Replacing residues in a nanobody against a zinicin-like metallopeptidase

The target is a zinicin-like metallopeptidase from Actinomycetes, possibly a single domain of it: MARSRSQRFDALVLEALEPIEQRWHAELTQLDVAVDEVPEVTTTAAEKVVWDDDVVVDANVPLARLVPAGVDRRGLPTRARIVLYRRPLEARARDGTDMADLLHDVLIEQVATYLGLDPDVIEGQ

The starting nanobody, numbered sequentially along its chain, is: QVQLQESGGGLVQAGGSLRLSCAASGRTAMIAIMGWYRQAPGKERELVATITSDGITNYADSVRGRFTIARDNAKNTVYLQMNSLNPEDTAVYYCNAKKERPGSGETKDYWGQGTQVTVSS

Computed backbone of the complex, before any changes:
């Protein structure tokens, strides 16, 4: 059965997330993981942008960000979420095995930021 | 979370050649730099050669022109071709991988257990 790039990416995200959720399920009940194609804000070429601590960046290209809980434009509550940027992540990874490892590493960093813990503590195993 | 396995060490006569290999396994994404260091008895560990994921190399002066580092990113393996060996090259050679954590700019070093290279006169 053939999968689209988006379907394959989503499967890899779930695979990478599973060991983290198994260990940290109770702490992560209010955190969502979402996928966007690209960041909404593009940087100008050759300039170094200072990114918030909530953004995981590689070579000035955002790979993911942590969006805190808050309210939407309609005033309705929103949950905290990790937003993964598919196209930058695909550009960084060399193949599907490399993608799974990269996604795991990025998710570890974002979960560590969310919980206020050292990434080595989150990874554990 | 990254394991390094070295091979290719041994005994060789002066003027000879050896090829070292080091394969990385485990969570190998974001390995920015791989390289070789060496430590002779009674001396501090010293850099021999490094190579980035995009192929930029750096060599210690003592080995420049004699040693060549190469990297196969698909196999997560680094090689050190050592030519024109002399007794001063006798040392334990250690593989190193520097893995970047996404977002923080920090690196974490991973080391192999070392492989002995002995160059006899």
């Amino acid at each position: 059965m053939a999968r689209s790039r988006s379907q394959r990416f989503d499967a890899l995200v779930l695979e990478a997330l599973e060991p983290i959720e198994q260990r940290w399920h109770a702490e992560l009940t209010q955190l969502d993981v979402a996928v966007d194609e690209v960041p909404e804000v593009t940087t100008t070429a050759a300039e170094k942008v200072v990114w918030d601590d909530d953004v995981v960046v590689d070579a000035n290209v955002p790979l993911a960000r942590l969006v805190p809980a808050g309210v939407d434009r309609r005033g309705l509550p929103t949950r905290a979420r990790i937003v993964l940027y598919r196209r930058p992540l695909e550009a960084r990874a060399r193949d599907g095995t490399d993608m799974a490892d990269l996604l795991h590493d990025v998710l570890i960093e974002q979960v560590a930021t969310y919980l206020g813990l050292d990434p080595d503590v989150i990874e554990g195993q | 979370q990254v394991q390094l396995q070295e091979s290719g060490g041994g005994l060789v006569q002066a003027g000879g050649s050896l090829r070292l290999s080091c394969a990385a396994s485990g969570r190998t994404a974001m390995i920015a730099i791989m390289g070789w260091y060496r430590q002779a008895p009674g001396k501090e560990r010293e850099l021999v050669a490094t190579i980035t994921s995009d192929g930029i190399t750096n060599y210690a002066d003592s080995v420049r022109g004699r040693f060549t580092i190469a990297r196969d990113n698909a196999k997560n393996t680094v090689y050190l071709q050592m030519n024109s060996l002399n007794p001063e090259d006798t040392a334990v050679y250690y593989c190193n991988a520097k893995k970047e954590r996404p977002g923080s700019g920090e690196t974490k070093d991973y080391w192999g257990q070392g492989t002995q290279v002995t160059v006899s006169s």

Every structure and outcome here is computed, so higher or lower affinity refers to a prediction and never to a measurement.

Trial 1 makes G26N and P102A in the starting nanobody, our first baseline. G26 in CDR1 grazes the target's D101, while P102 in CDR3 rests against the target's D105, V106 and E109. Predicted affinity is lower, and the baseline stays. The variant has no reliable placement on the target. Alanine may fill less space than proline and loosen the loop, but G26N could also be responsible.

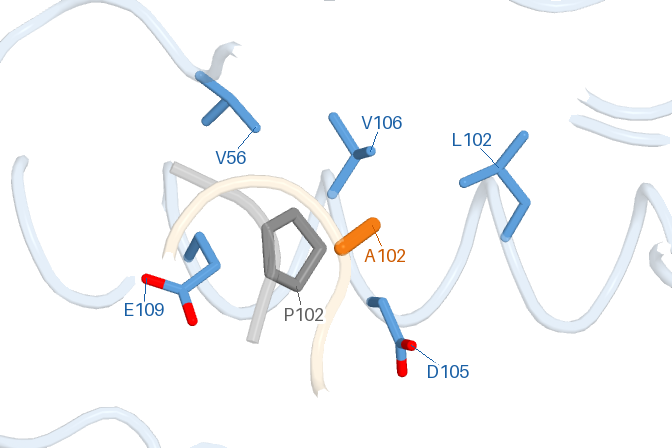
P102A near target V56, L102, D105, V106 and E109, with the old side chain gray, the new one orange and target residues blue. The close-ups each come from a single predicted structure, whose polar contacts are dashed; only those that persist from model to model count as bonds in the text.

Trial 2 pairs R27P with E100T. R27 in CDR1 forms salt bridges to the target's D101 and E123 and leans on its H104; E100 in CDR3 sits near a like charge, target D58. The pair is dropped, as predicted affinity falls. Its binding geometry is uncertain, but losing arginine's charge and reach plausibly outweighs any relief from repulsion.

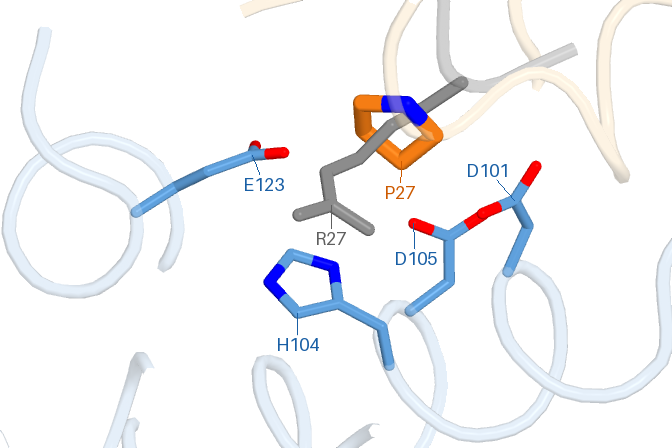
R27P beside target D101, H104, D105 and E123.

Trial 3 combines A29P, K99Y and G103K. A29 in CDR1 touches target D101 and L102. In CDR3, K99 pairs with target D105, and G103 shares a backbone hydrogen bond with target V57. Predicted affinity is lower, so none is kept. No convincing complex emerges. Tyrosine cannot preserve the salt bridge, and both other replacements restrict the backbone, leaving several possible causes.

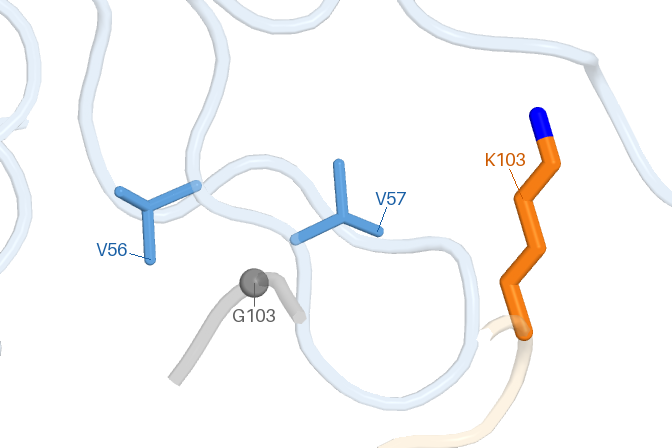
G103K near target V56 and V57, with the variant overlaid on the baseline pose.

In trial 4, the replacements are R27N, A29L and K99R. The old residues meet the same stretch of target helix: R27 at D101 and H104, A29 at D101 and L102, and K99 at D105. This set gives lower predicted affinity and is discarded. With the pose unresolved, one can only suspect that asparagine is too short and neutral, or leucine too bulky.

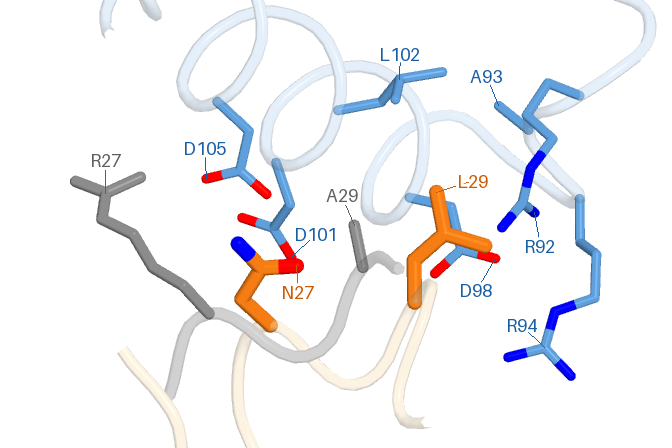
A29L and R27N among target R94, D98, D101, L102 and D105.

Trial 5 changes neighbors in CDR3 with P102M and G103F. The proline lies against target V106 and its acidic neighbors, and the glycine bonds to target V57. Predicted affinity drops, leaving the baseline in place. The model cannot settle on a binding mode, perhaps because removing proline and glycine together reshapes the turn.

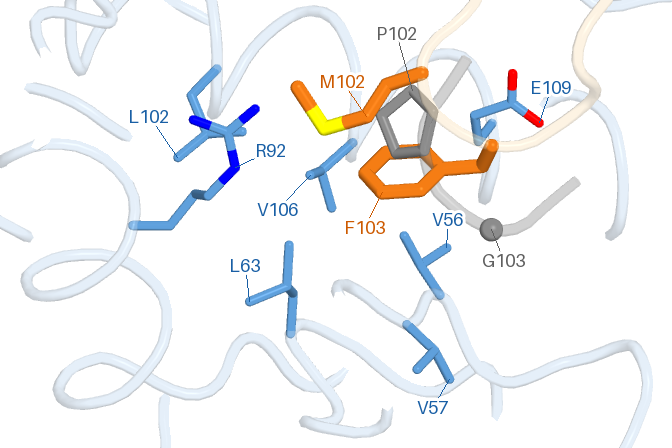
P102M and G103F near target V57, L63, L102, V106 and E109.

Trial 6 tests T28P and R101Y. T28 hydrogen-bonds to target D101 through its backbone, while R101 in CDR3 forms salt bridges to target E109 and D120 and touches P119. The variant has lower predicted affinity and is set aside. Its position is uncertain, though either replacement could cost a bond: proline has no backbone NH, and tyrosine has no positive charge.

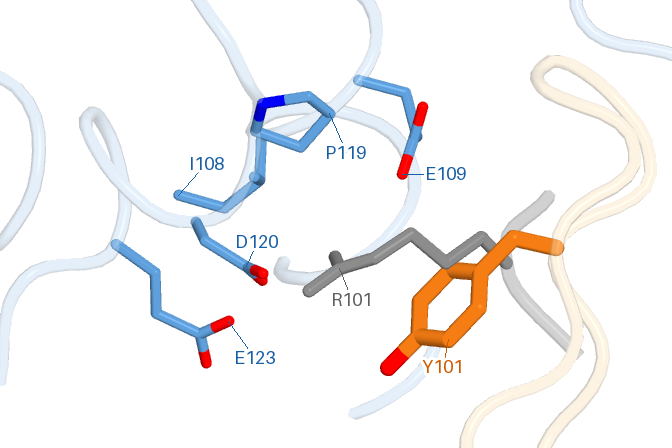
R101Y near target E109, P119, D120 and E123, overlaid on the baseline pose.

Trial 7 brings R101N together with K108R. R101 reaches the target's E109, P119 and D120, whereas K108, also in CDR3, only brushes D120. Predicted affinity comes out lower, and neither stays. There is no dependable pose to inspect. Asparagine offers neither arginine's charge nor its long nonpolar stem, which may matter more than the conservative change at 108.

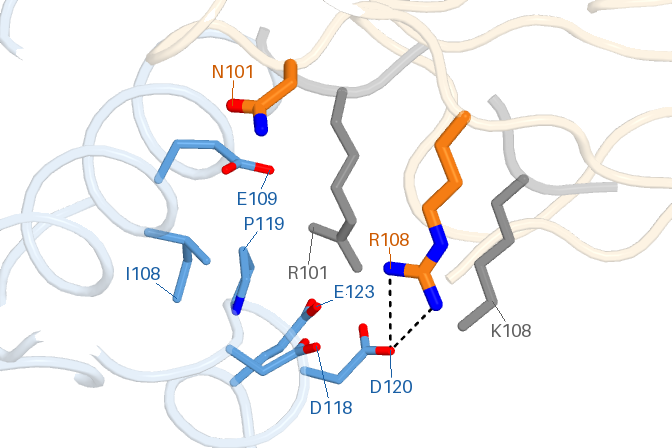
R101N and K108R beside target E109, D118, P119, D120 and E123.

Trial 8 makes A29S and M30R in CDR1. Both old side chains lie against target L102, and A29 also touches D101. Predicted affinity is higher, and this variant becomes the baseline. S29 hydrogen-bonds to target D98 and D101, and its backbone bonds to R94 and D101. R30 keeps the L102 contact and adds a salt bridge to D98, though it sits near the target's positive R94.

Elsewhere, the nanobody's Q1 and Y110 gain hydrogen bonds to target E123, R27 loses its bridge to that residue, and framework N73 and N76 let go of target R94. Polar side chains probably suit this acidic patch better than the nonpolar originals, although the credit belongs to the pair.

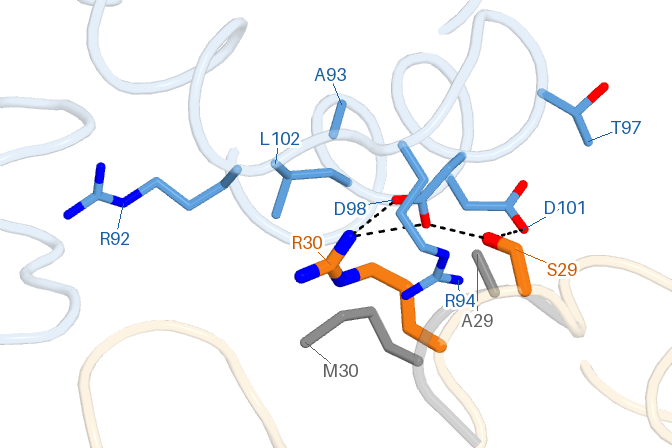
A29S and M30R near target R94, D98, D101 and L102, with the old binder overlaid on the new pose.

Trial 9 introduces R27W, T28H and P102W. R27 holds target D101 and touches H104, T28's backbone also bonds to D101, and P102 sits against target D105, V106 and E109. Predicted affinity is far lower, so the baseline stands. The variant finds no trustworthy fit. Bulky rings may crowd both loops, and R27's salt bridge is necessarily lost.

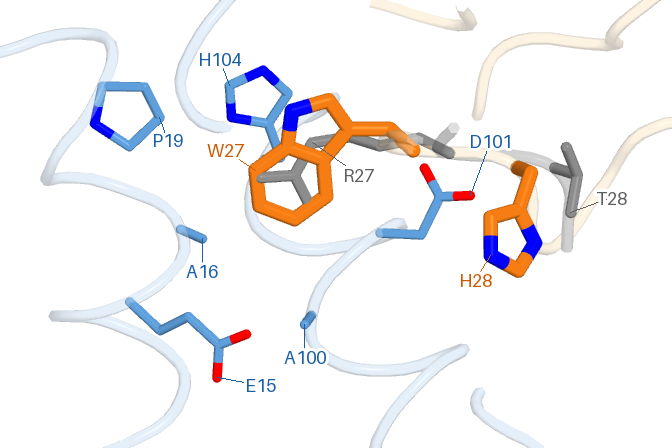
R27W and T28H near target E15, A16, P19, A100, D101 and H104.

Trial 10 makes E106K and K108R in CDR3. E106 has no lasting contact with the target, while K108 now forms a salt bridge to target D120. Predicted affinity rises, and both replacements join the baseline. R108 bridges to both D120 and E123, probably helped by arginine's broad charged tip. K106 makes no lasting contact either, but reversing its charge may help near such an acidic surface. K108R also appeared in trial 7, so a losing combination can contain a replacement that works in other company.

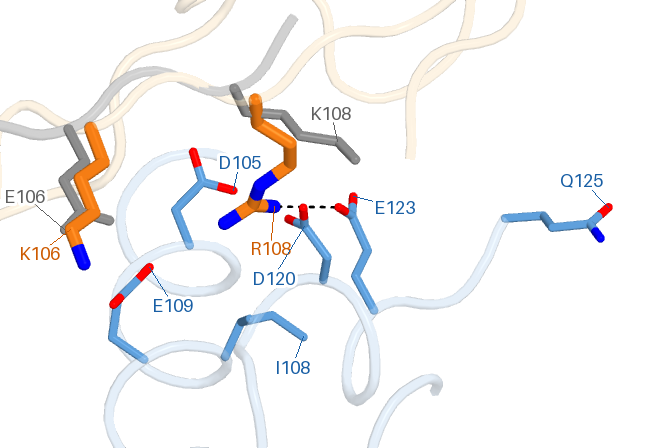
K108R and E106K near target D105, E109, D120 and E123.

Trial 11 combines A32S and R101L. A32 in CDR1 makes no regular target contact; R101 touches target P119 and forms salt bridges to E109, D118 and D120. The result is lower predicted affinity, and the pair is rejected. S32 stays out of contact, L101 only skims target E109, and the nanobody's P102 loses touch with E109. The salt bridges seem to have been given up with nothing in return.

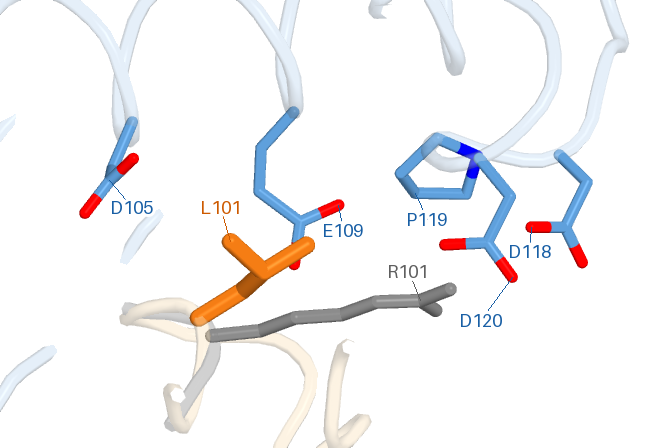
R101L beside target E109, D118, P119 and D120.

Trial 12 uses R101L with I56S and G103L. R101 has the same acidic partners, I56 in CDR2 has no persistent contact, and G103 lightly touches target V56 and V57. Predicted affinity is higher, making this the new baseline. L101 rests against target E109 and P119, and L103 nestles among L63, V106, E109 and Q110. The backbone of L103 hydrogen-bonds to target E109, as do the backbone and side chain of the nanobody's S104. P102 trades target E109 for L102, while S56 remains out of contact.

The likely lesson is that leucine at 101 works when the rest of the loop supplies new packing and other partners for E109. G103L is the obvious candidate, but it is not separated from I56S.

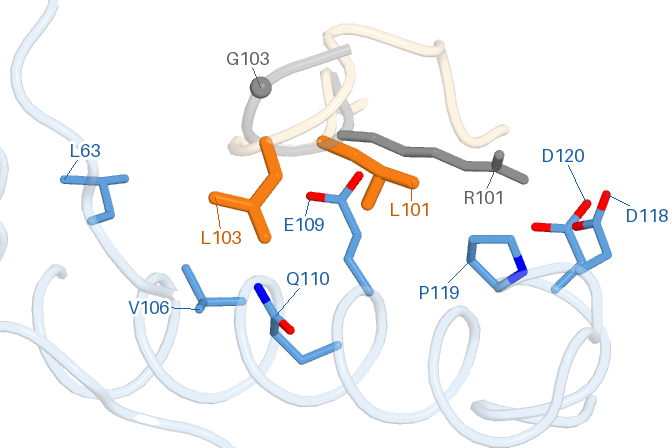
R101L and G103L among target L63, V106, E109, Q110 and P119.

Trial 13 makes R27L, L101R and Y110I. R27 pairs with target D101, touches H104 and bonds to the backbone of A100. L101 lies against target E109 and P119, and Y110 in CDR3 hydrogen-bonds to target E123. Predicted affinity falls sharply, and all three are discarded. L27 touches A100 and H104 without the polar bonds, I110 loses contact, and the restored R101 pairs with D105, D120 and E123.

The pose shifts. New contacts form, including a bridge from K99 to target D101, but T28 loses its bond to D101 and Q1 leaves target H104 and E123. Added salt bridges apparently cannot make up for the disrupted anchors.

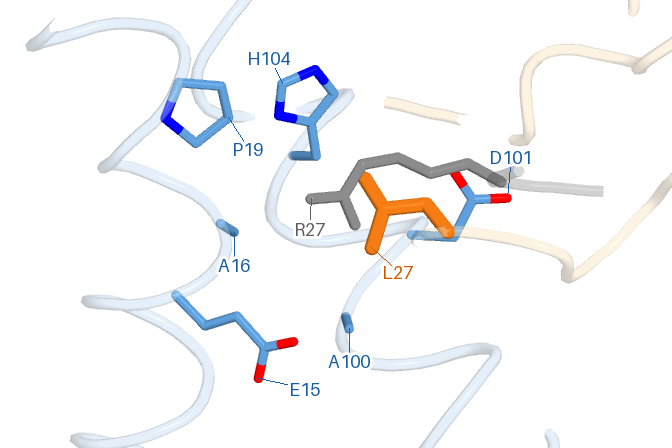
R27L near target A100, D101 and H104.

Trial 14 swaps arginines for lysines with R27K and R108K. R27 engages target A100, D101 and H104; R108 bridges to target D120 and E123 and bonds to the backbone of G124. Predicted affinity is lower, so the arginines stay. K27 still touches D101 and H104 but loses the salt bridge and the A100 bond. K108 keeps its bridges but loses the G124 bond and close packing, and Q1 slips off target H104. Arginine's shape and extra hydrogen-bond donors seem to matter beyond charge alone.

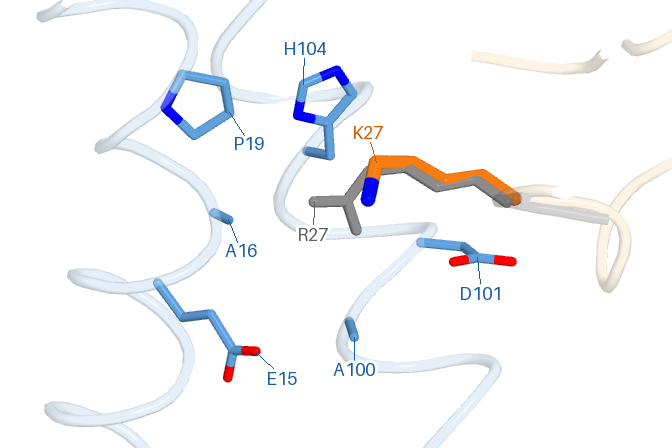
R27K near target A100, D101 and H104.

Trial 15 tests S29R and K99R. S29's side chain hydrogen-bonds to target D98 and D101, and K99 pairs with target D105. The variant's predicted affinity is much lower, and it is not kept. R29 retains the backbone bonds and lies along target T97, D98 and D101, but loses serine's side-chain bonds and forms no salt bridge. R99 adds a bridge to target E123, yet T28's bond to D101 and Q1's contact with H104 disappear. A large residue at 29 may unsettle CDR1, though K99R could contribute.

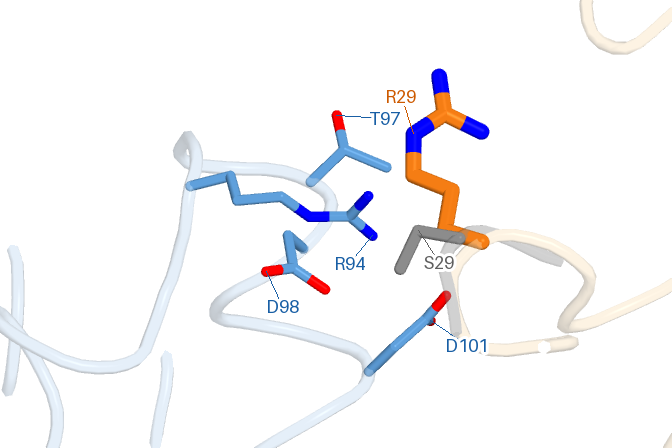
S29R beside target R94, T97, D98 and D101.

Trial 16 combines S29R, L101W and K106Y. S29 bonds to target R94, D98 and D101, L101 touches target E109 and P119, and K106 has no stable partner. Predicted affinity drops a long way, and the baseline is unchanged. No credible binding arrangement appears. Crowding at 29 would agree with trial 15, but tryptophan's bulk and the lost charge at 106 are also suspects.

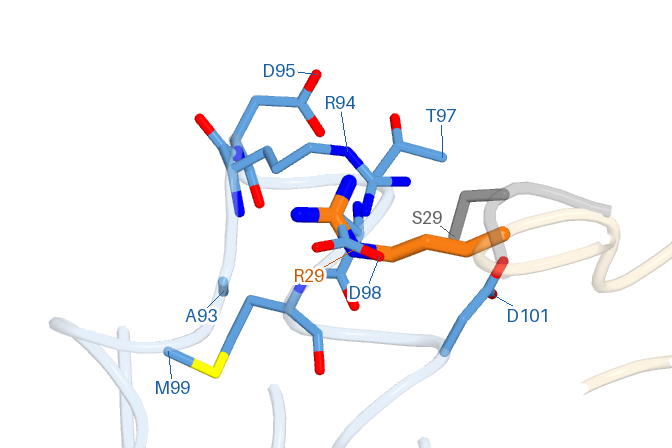
S29R near target R94, T97, D98 and D101, overlaid on the baseline pose.

Trial 17 pairs R27H with P102K. R27 anchors CDR1 at target A100, D101 and H104, and P102 fits against target L102, D105 and V106. Predicted affinity is far lower, so neither is adopted. The pose is too uncertain to interpret. Histidine probably lacks the reach and charge, while lysine brings a flexible, charged chain to a partly nonpolar spot.

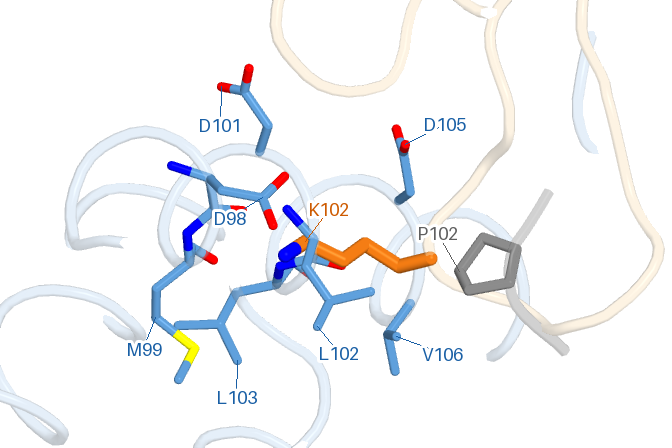
P102K near target L102, D105 and V106, overlaid on the baseline pose.

The best design overall comes from trial 12 and carries A29S, M30R, I56S, R101L, G103L, E106K and K108R. Its interface is confidently modelled, and its predicted affinity is far higher than that of the starting nanobody.

The final sequence is: QVQLQESGGGLVQAGGSLRLSCAASGRTSRIAIMGWYRQAPGKERELVATITSDGSTNYADSVRGRFTIARDNAKNTVYLQMNSLNPEDTAVYYCNAKKELPLSGKTRDYWGQGTQVTVSS

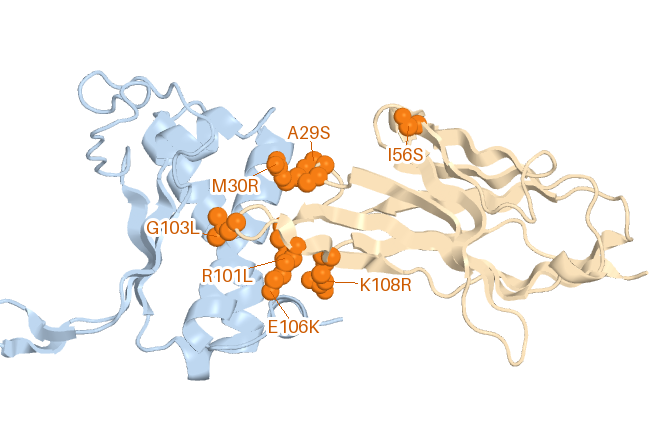
The final complex, with the target pale blue, the nanobody pale orange and the side chains that differ from the start as orange spheres.

Against this target, the predictions favor well-placed positive and polar groups around a compact nonpolar patch. In CDR1, that means arginine at 27 for target D101 and H104, an available backbone NH at 28, a small hydroxyl-bearing residue at 29, and arginine at 30 for target D98. In CDR3, they favor lysine at 99 for target D105, and leucine, proline and leucine at 101 to 103 against target L63, L102, V106 and P119, with S104 bonding to E109. Arginine at 108 engages target D120 and E123, and Y110 and Q1 also meet E123.

The predictions argue against replacing R27 or P102, enlarging position 29, putting aromatic rings at 101 to 103, or removing the charge at 101 without compensating contacts nearby. Because every trial changes several residues, these preferences are best read as applying to combinations.